A binder for this site on the TfoX N-terminal domain-containing protein has to solve two chemical problems at once. It must cover greasy aromatic and methionine side chains while accommodating the charged residues and loop backbone around them.

Target: MDNVEIEEVFSSLGPVGIKRMFSGKGIYHQGVIIALYLFDELMLKADAQSAPAFSAAGARQWVYQREGKNPVAMPYWSVPEDAYDDPDEMAKWVRLAFEAGLRAETGKARPKGKTARASAKMRQKGPGEG

Starting binder: QSRKERLKEIFQRIFDKLEDEEDVKELFDELADSDDAEFRAKLKAKSKDPALDEDLDLWDELQ

Backbone model:
């Protein structure tokens, strides 16, 4: 899947940034990581809130397993296959990915090269909401 | 064997060199936030396996 095809998958959200990284591509919306593209497979960000929907749709969580160790479950799930044929379904999954990405950013309270100004207001840099 | 399958195998071998589950989780959290050089430096800092550089070379050949 090339960058144009990736952009089309996320078109219902709006523009995405695609960054090359060690393992493939990171996909960002409004500065928030929402997906990875690894080994020719798109993996959507999820969390405890959204994971049950992915599971019920037959998606697979990225689980790293190695001999003699407990599995490491990553917060990334495959796109449910029927979404590729149904734009309304795809829109749902990519929105869930963005919402999971936003929750992850909020839970971290984390400086990613941003400046924490005297923002007694409510606004953070970037998306303009949440 | 396809290039995709070889990439998956090499990726598995690279991360298998990390002893701790917490190191794997930490590095996976950083995949999207690190450029390639930063990520490799973090890998090397957490792995003691001398074969890591060989697997990184194989990874580079398949890109």

The binder has 63 residues and four helices. Helix 1 runs past the target's Phe39 and Tyr64, helix 2 meets Trp62 and Met74, and helices 3 and 4 touch Phe22. All structures and binding outcomes here come from computation, not measurement. Each trial makes one or two swaps in the parent, the best design so far.

## Trial 1: positions 7 and 31

Problem: If the parent acquires L7D/L31V, which way does predicted binding move?

Solution: Sharply downward. In the parent, Leu7 on helix 1 rests against target Phe39, and Leu31 on helix 2 against target Ser23 and Trp62. The variant has no reliable pose. Both swaps remove nonpolar surface, which may matter, but their effects cannot be separated.

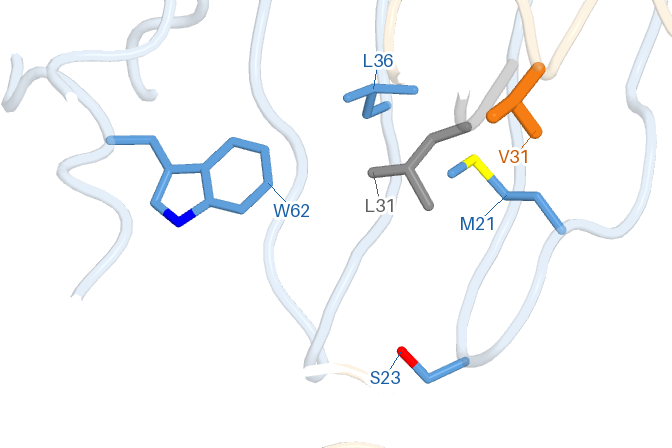
L31V beside target Met21, Ser23, Leu36 and Trp62, with the old side chain gray, the new one orange and target residues blue. Throughout, dashed lines are the polar contacts of just the one model drawn; the text counts only contacts that most of the models share.

## Trial 2: positions 28 and 31

Problem: Is F28Y/L31F predicted to harm or help the complex?

Solution: To harm it greatly. The parent's Phe28, on helix 2, lies against target Trp62, Tyr64 and Met74, with Leu31 also touching Trp62. An added hydroxyl and an added ring could crowd this patch, though without a dependable model of the variant that is only an inference.

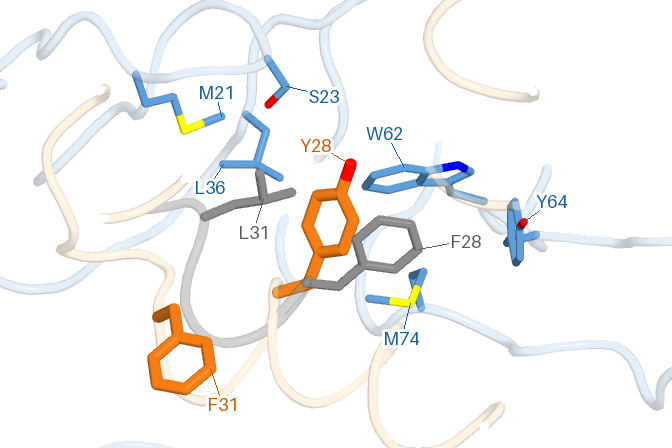
F28Y/L31F laid onto the earlier design's pose, near target Ser23, Trp62, Tyr64 and Met74.

## Trial 3: position 15

Problem: Could F15H cost the binder some of its modelled grip?

Solution: Yes, a great deal. Binder Phe15, on helix 1, packs against target Tyr64 and shares a backbone hydrogen bond with it. With histidine, no convincing pose emerges. The smaller, more polar ring is probably a poor partner for the tyrosine's face.

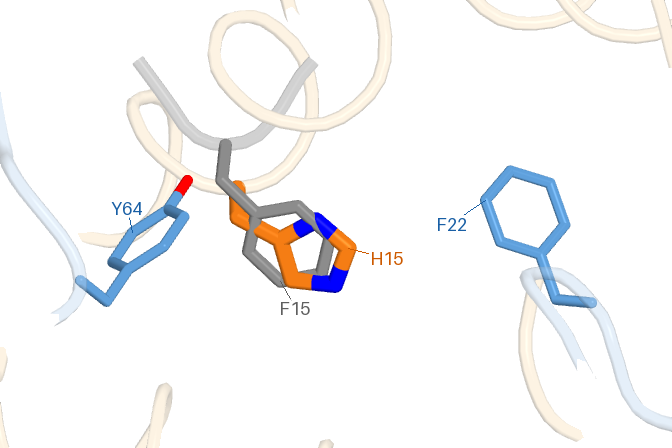
F15H beside target Phe22 and Tyr64.

## Trial 4: positions 18 and 33

Problem: Is L18I/D33Y a predicted upgrade?

Solution: Yes, an upgrade. In the binder's first loop, Ile18 keeps leucine's backbone hydrogen bond to target Arg66. On helix 2, Asp33 only grazes target Tyr28, whereas Tyr33 packs against target Ile33 and hydrogen-bonds to Lys108. Binder Leu31 also gains contact with target Phe22. Tyrosine suits a spot with both greasy and polar neighbours, but neither swap is tested alone. Both enter the parent.

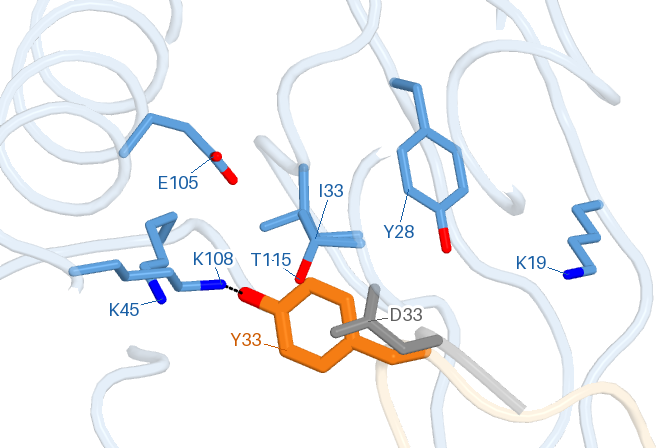
D33Y among target residues including Tyr28, Ile33, Glu105 and Lys108.

## Trial 5: positions 43 and 63

Problem: Is predicted binding lost with L43F/Q63L?

Solution: Yes, it declines steeply. The parent's Leu43, on helix 3, and Gln63, at the chain's end, only brush target Phe22, and Gln63 also Gly24. The variant cannot be placed with confidence, and such faint contacts do not explain so large a drop.

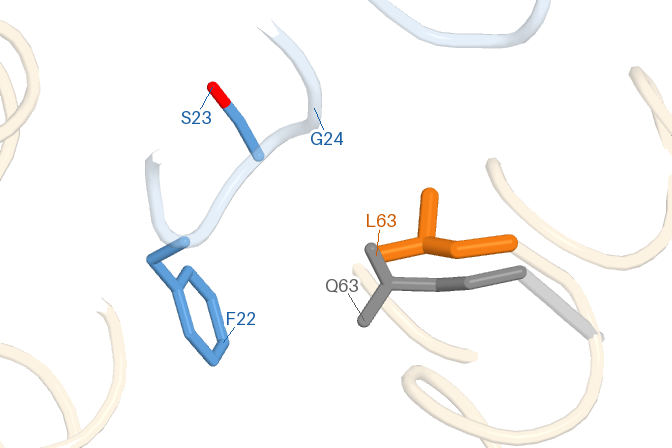
Q63L laid onto the earlier design's pose, near target Phe22, Ser23 and Gly24.

## Trial 6: position 25

Problem: Suppose the parent takes on K25A: where does modelled binding go?

Solution: Probably nowhere. Lys25 on helix 2 leans on target Val72, while alanine makes no lasting contact. Binder Glu21 also loses its hydrogen bond to the backbone of target Asn70. Both interactions appear dispensable, and the parent keeps Lys25.

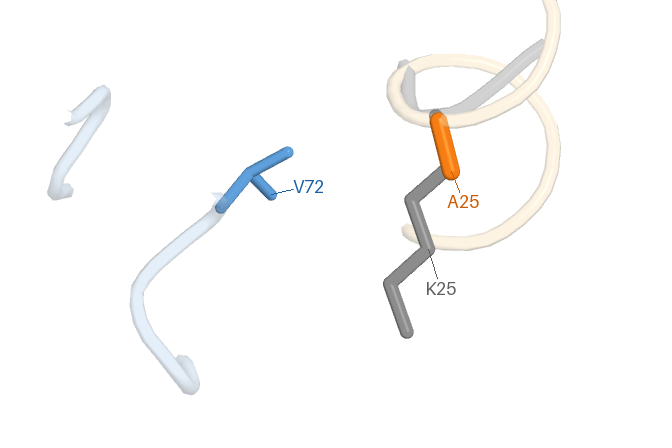
K25A beside target Val72.

## Trial 7: position 39

Problem: Is the binder swap F39L expected to be harmful or helpful?

Solution: Neither; roughly neutral. At this helix 3 position, leucine packs against target Phe22 as phenylalanine does. Binder Asp36 gains contact with Phe22 and Gln63 bonds to its backbone, while Leu31 loses touch with it. A nonpolar side chain seems sufficient, with or without a ring. The parent is unchanged.

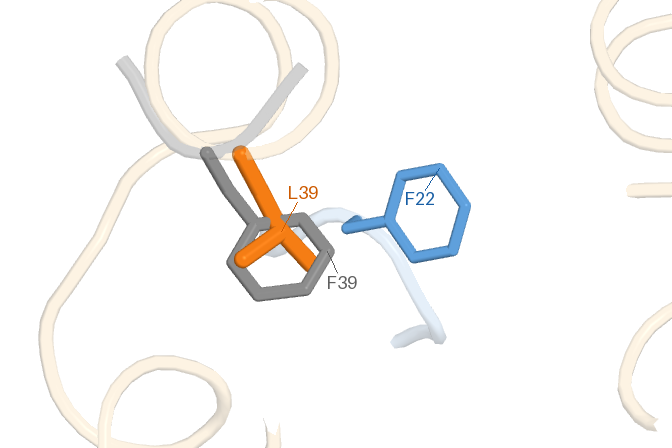
Binder F39L beside target Phe22.

## Trial 8: positions 4 and 31

Problem: Could K4I/L31V loosen the predicted grip?

Solution: No, it stays about as before. On helix 1, Ile4 gives up lysine's salt bridge to target Glu41, keeps contact with target Phe39 and adds Asp40. Val31 loses leucine's packing on target Phe22 and Trp62, merely skimming Met21, Ser23 and Leu36. Neither swap is kept. Valine's tolerance here points toward L7D as the trouble in trial 1, although the backgrounds differ.

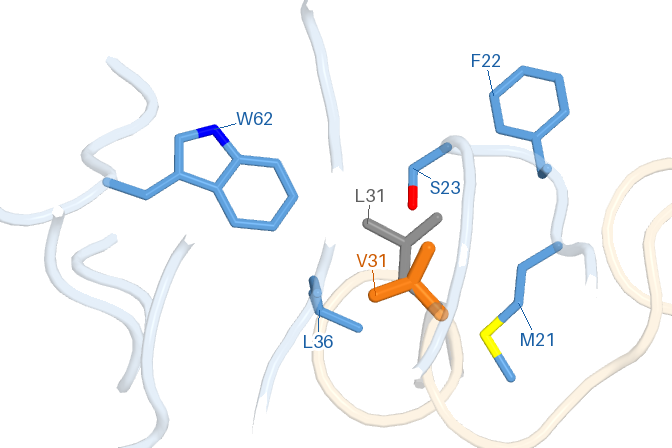
L31V near target Met21, Phe22, Ser23, Leu36 and Trp62.

## Trial 9: positions 4 and 31

Problem: Does K4M/L31M count as an upgrade in the models?

Solution: Yes, a large one. Met4 trades lysine's salt bridge with target Glu41 for contact with Asp40, while staying on target Phe39. Met31 lies against target Met21 and Phe22, where leucine meets Phe22 and Trp62. Binder Gln12 adds a backbone hydrogen bond to target Tyr64.

Methionine is long, unbranched and flexible, so it may mould to an uneven surface. Ile4 touches the same residues as Met4, which hints that position 31 matters more, but the credit remains shared. Both swaps carry forward.

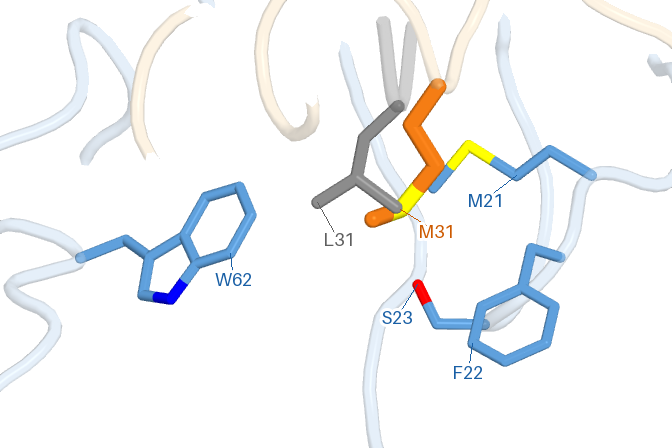
L31M near target Met21, Phe22, Ser23 and Trp62.

## Trial 10: position 28

Problem: Do the predictions show binding lost with F28L?

Solution: No, it is preserved. Leucine reaches the same target residues as phenylalanine: Trp62, Tyr64 and Met74. Binder Met31 picks up Trp62, while Phe15 loses target Phe22 and Tyr33 loses a hydrogen bond to target Glu105. Greasy coverage seems to count for more here than aromatic stacking. Phe28 stays in the parent.

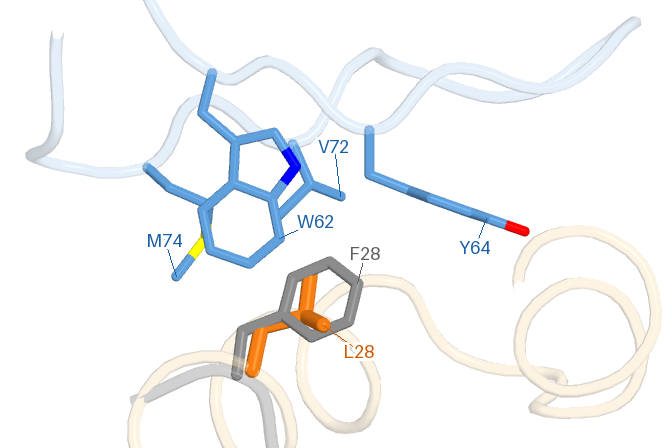
F28L against target Trp62, Tyr64, Val72 and Met74.

## Trial 11: position 11

Problem: If the parent acquires F11Y, in which direction does computed binding move?

Solution: Downward, most likely. Phe11 on helix 1 sits among target Ser23, Phe39 and Trp62. Tyrosine keeps the first two but loses Trp62. Its hydroxyl finds no hydrogen-bond partner on the target and may nudge the ring out of place.

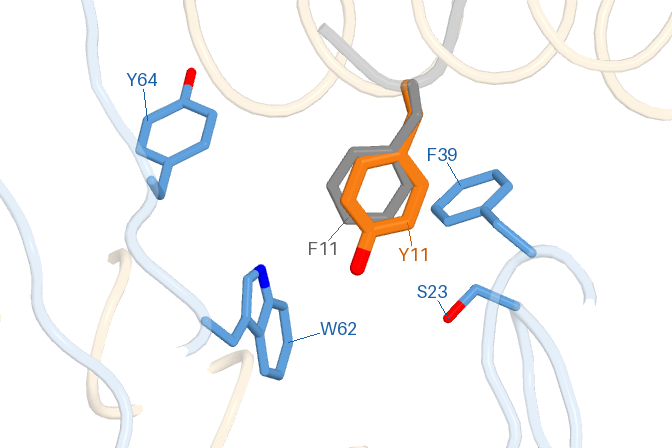
F11Y among target Ser23, Phe39, Trp62 and Tyr64.

## Trial 12: positions 8 and 31

Problem: Is K8Y/M31W harmful or helpful to the modelled complex?

Solution: Very harmful. Tyr8 on helix 1 touches target Phe39 as lysine does, and Trp31 adds target Leu38 to Met21 and Phe22. However, the binder shifts. Its Asp29 gains salt bridges to target Lys45 and Lys108, but Phe11 leaves target Ser23, and Gln12 loses hydrogen bonds to Tyr64 and the Gln65 backbone. The bulky tryptophan may lever helix 1 out of position, though K8Y could contribute.

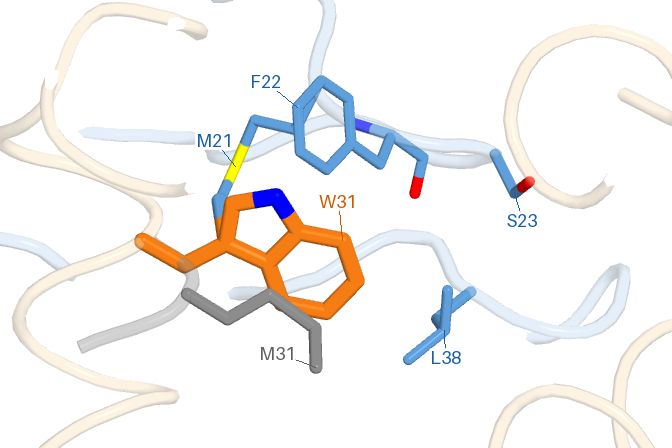
M31W near target Met21, Phe22, Ser23 and Leu38.

## Trial 13: position 33

Problem: Could Y33H cost the binder some predicted grip?

Solution: No, the grip is about the same. Binder Tyr33 packs against target Ile33 and hydrogen-bonds to Glu105, whereas histidine only brushes these two and Lys108. Tyrosine's particular contacts therefore look optional, which cautions against crediting them with the gain in trial 4. The parent retains Tyr33.

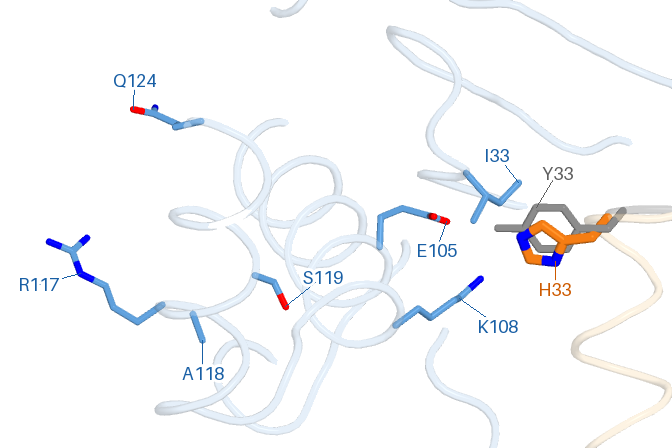
Y33H with target residues including Ile33, Glu105 and Lys108.

## Trial 14: positions 7 and 31

Problem: Is L7W/M31F a computed upgrade?

Solution: No, a severe downgrade. Leu7 touches only target Phe39, while Trp7 also reaches Phe22, Ser23 and Leu38. Phe31 adds Leu38 to methionine's contacts. The binder shifts, and its Asp29 bonds to target Lys45 and Tyr76. Meanwhile Phe11 loses target Ser23, and Phe15 loses both target Phe22 and a backbone hydrogen bond to Arg66. The new rings seem to displace more valuable contacts. Every variant with an aromatic at 31 fares badly, although each carries a second swap.

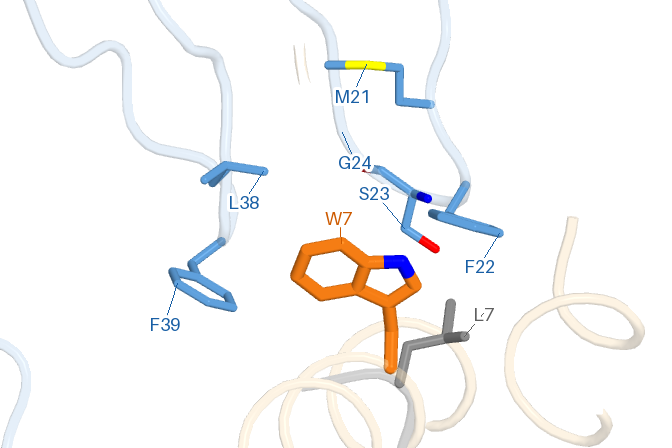
L7W near target Phe22, Ser23, Leu38 and Phe39, with the old binder laid onto the new pose.

## Trial 15: position 7

Problem: Is modelled binding lost with L7E?

Solution: No, it is gained. Glu7 packs against target Phe39 just as leucine does, so the contacts do not explain the improvement. Glutamate is one carbon longer than the aspartate of trial 1 and may lay its stem on the ring while its charge stays in water. The swap joins the parent.

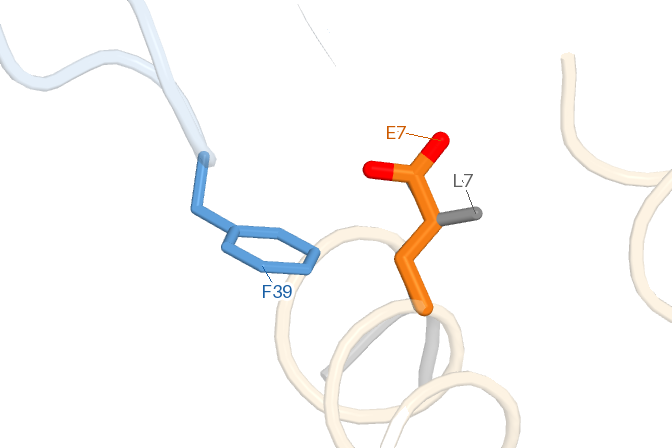
L7E beside target Phe39.

## Trial 16: position 20

Problem: Were the parent to acquire D20V, which way would predicted binding go?

Solution: It would probably stay flat. In the binder's first loop, aspartate and valine alike make only glancing contact with target Arg66, and binder Asp16 gains a backbone hydrogen bond to that arginine. The charge at 20 apparently contributes little. The swap is not kept.

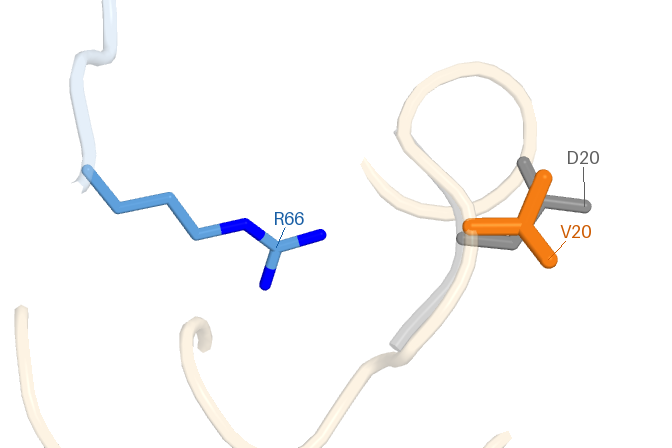
D20V beside target Arg66.

## Trial 17: position 39

Problem: Is the binder swap F39Y predicted to hurt or help?

Solution: To hurt. Tyrosine still packs against target Phe22. Binder Leu43 gains contact with Phe22 and Met31 with target Ser23, while Tyr33 loses its hydrogen bond to target Lys108. These changes give no clear explanation, but since leucine is tolerated at 39, the hydroxyl's polarity or extra length is a plausible cause.

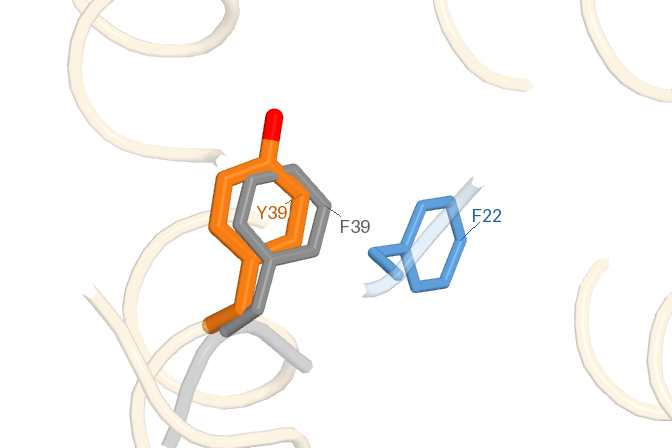
Binder F39Y beside target Phe22.

## What the target wants

The best design comes from trial 15 and carries K4M/L7E/L18I/L31M/D33Y. Its interface is confidently modelled, and its predicted binding is far better than the starting binder's.

Final binder: QSRMEREKEIFQRIFDKIEDEEDVKELFDEMAYSDDAEFRAKLKAKSKDPALDEDLDLWDELQ

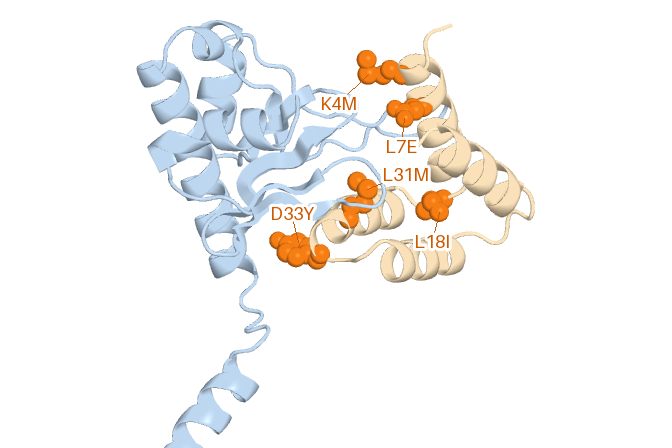
The final complex, with the target pale blue, the binder pale orange and side chains that differ from the start as orange spheres.

The predictions favor a nonpolar core with phenylalanine at binder positions 11 and 15, covering target Phe39, Tyr64 and Phe22. Positions 28 and 39 accept phenylalanine or leucine. Flexible methionine is favored at 31, against target Met21 and Phe22, together with methionine at 4. Binder Trp59, never swapped, also covers target Phe22 and Phe39.

Around that core, the models favor glutamate at 7, and isoleucine at 18 paired with tyrosine at 33, where histidine also serves. Binder Gln12, Asp16, Ile18, Glu19 and Glu21 hydrogen-bond along the target loop from Tyr64 to Asn70, often through backbone atoms. Positions 20 and 25 appear forgiving.

The predictions argue against hydroxyls on the rings at 11 and 39, and against histidine at 15. On the evidence of paired swaps only, they also disfavor aromatics at 31 and aspartate or tryptophan at 7. Extra contacts are no bargain when they come with a shift that pulls helix 1 off its partners.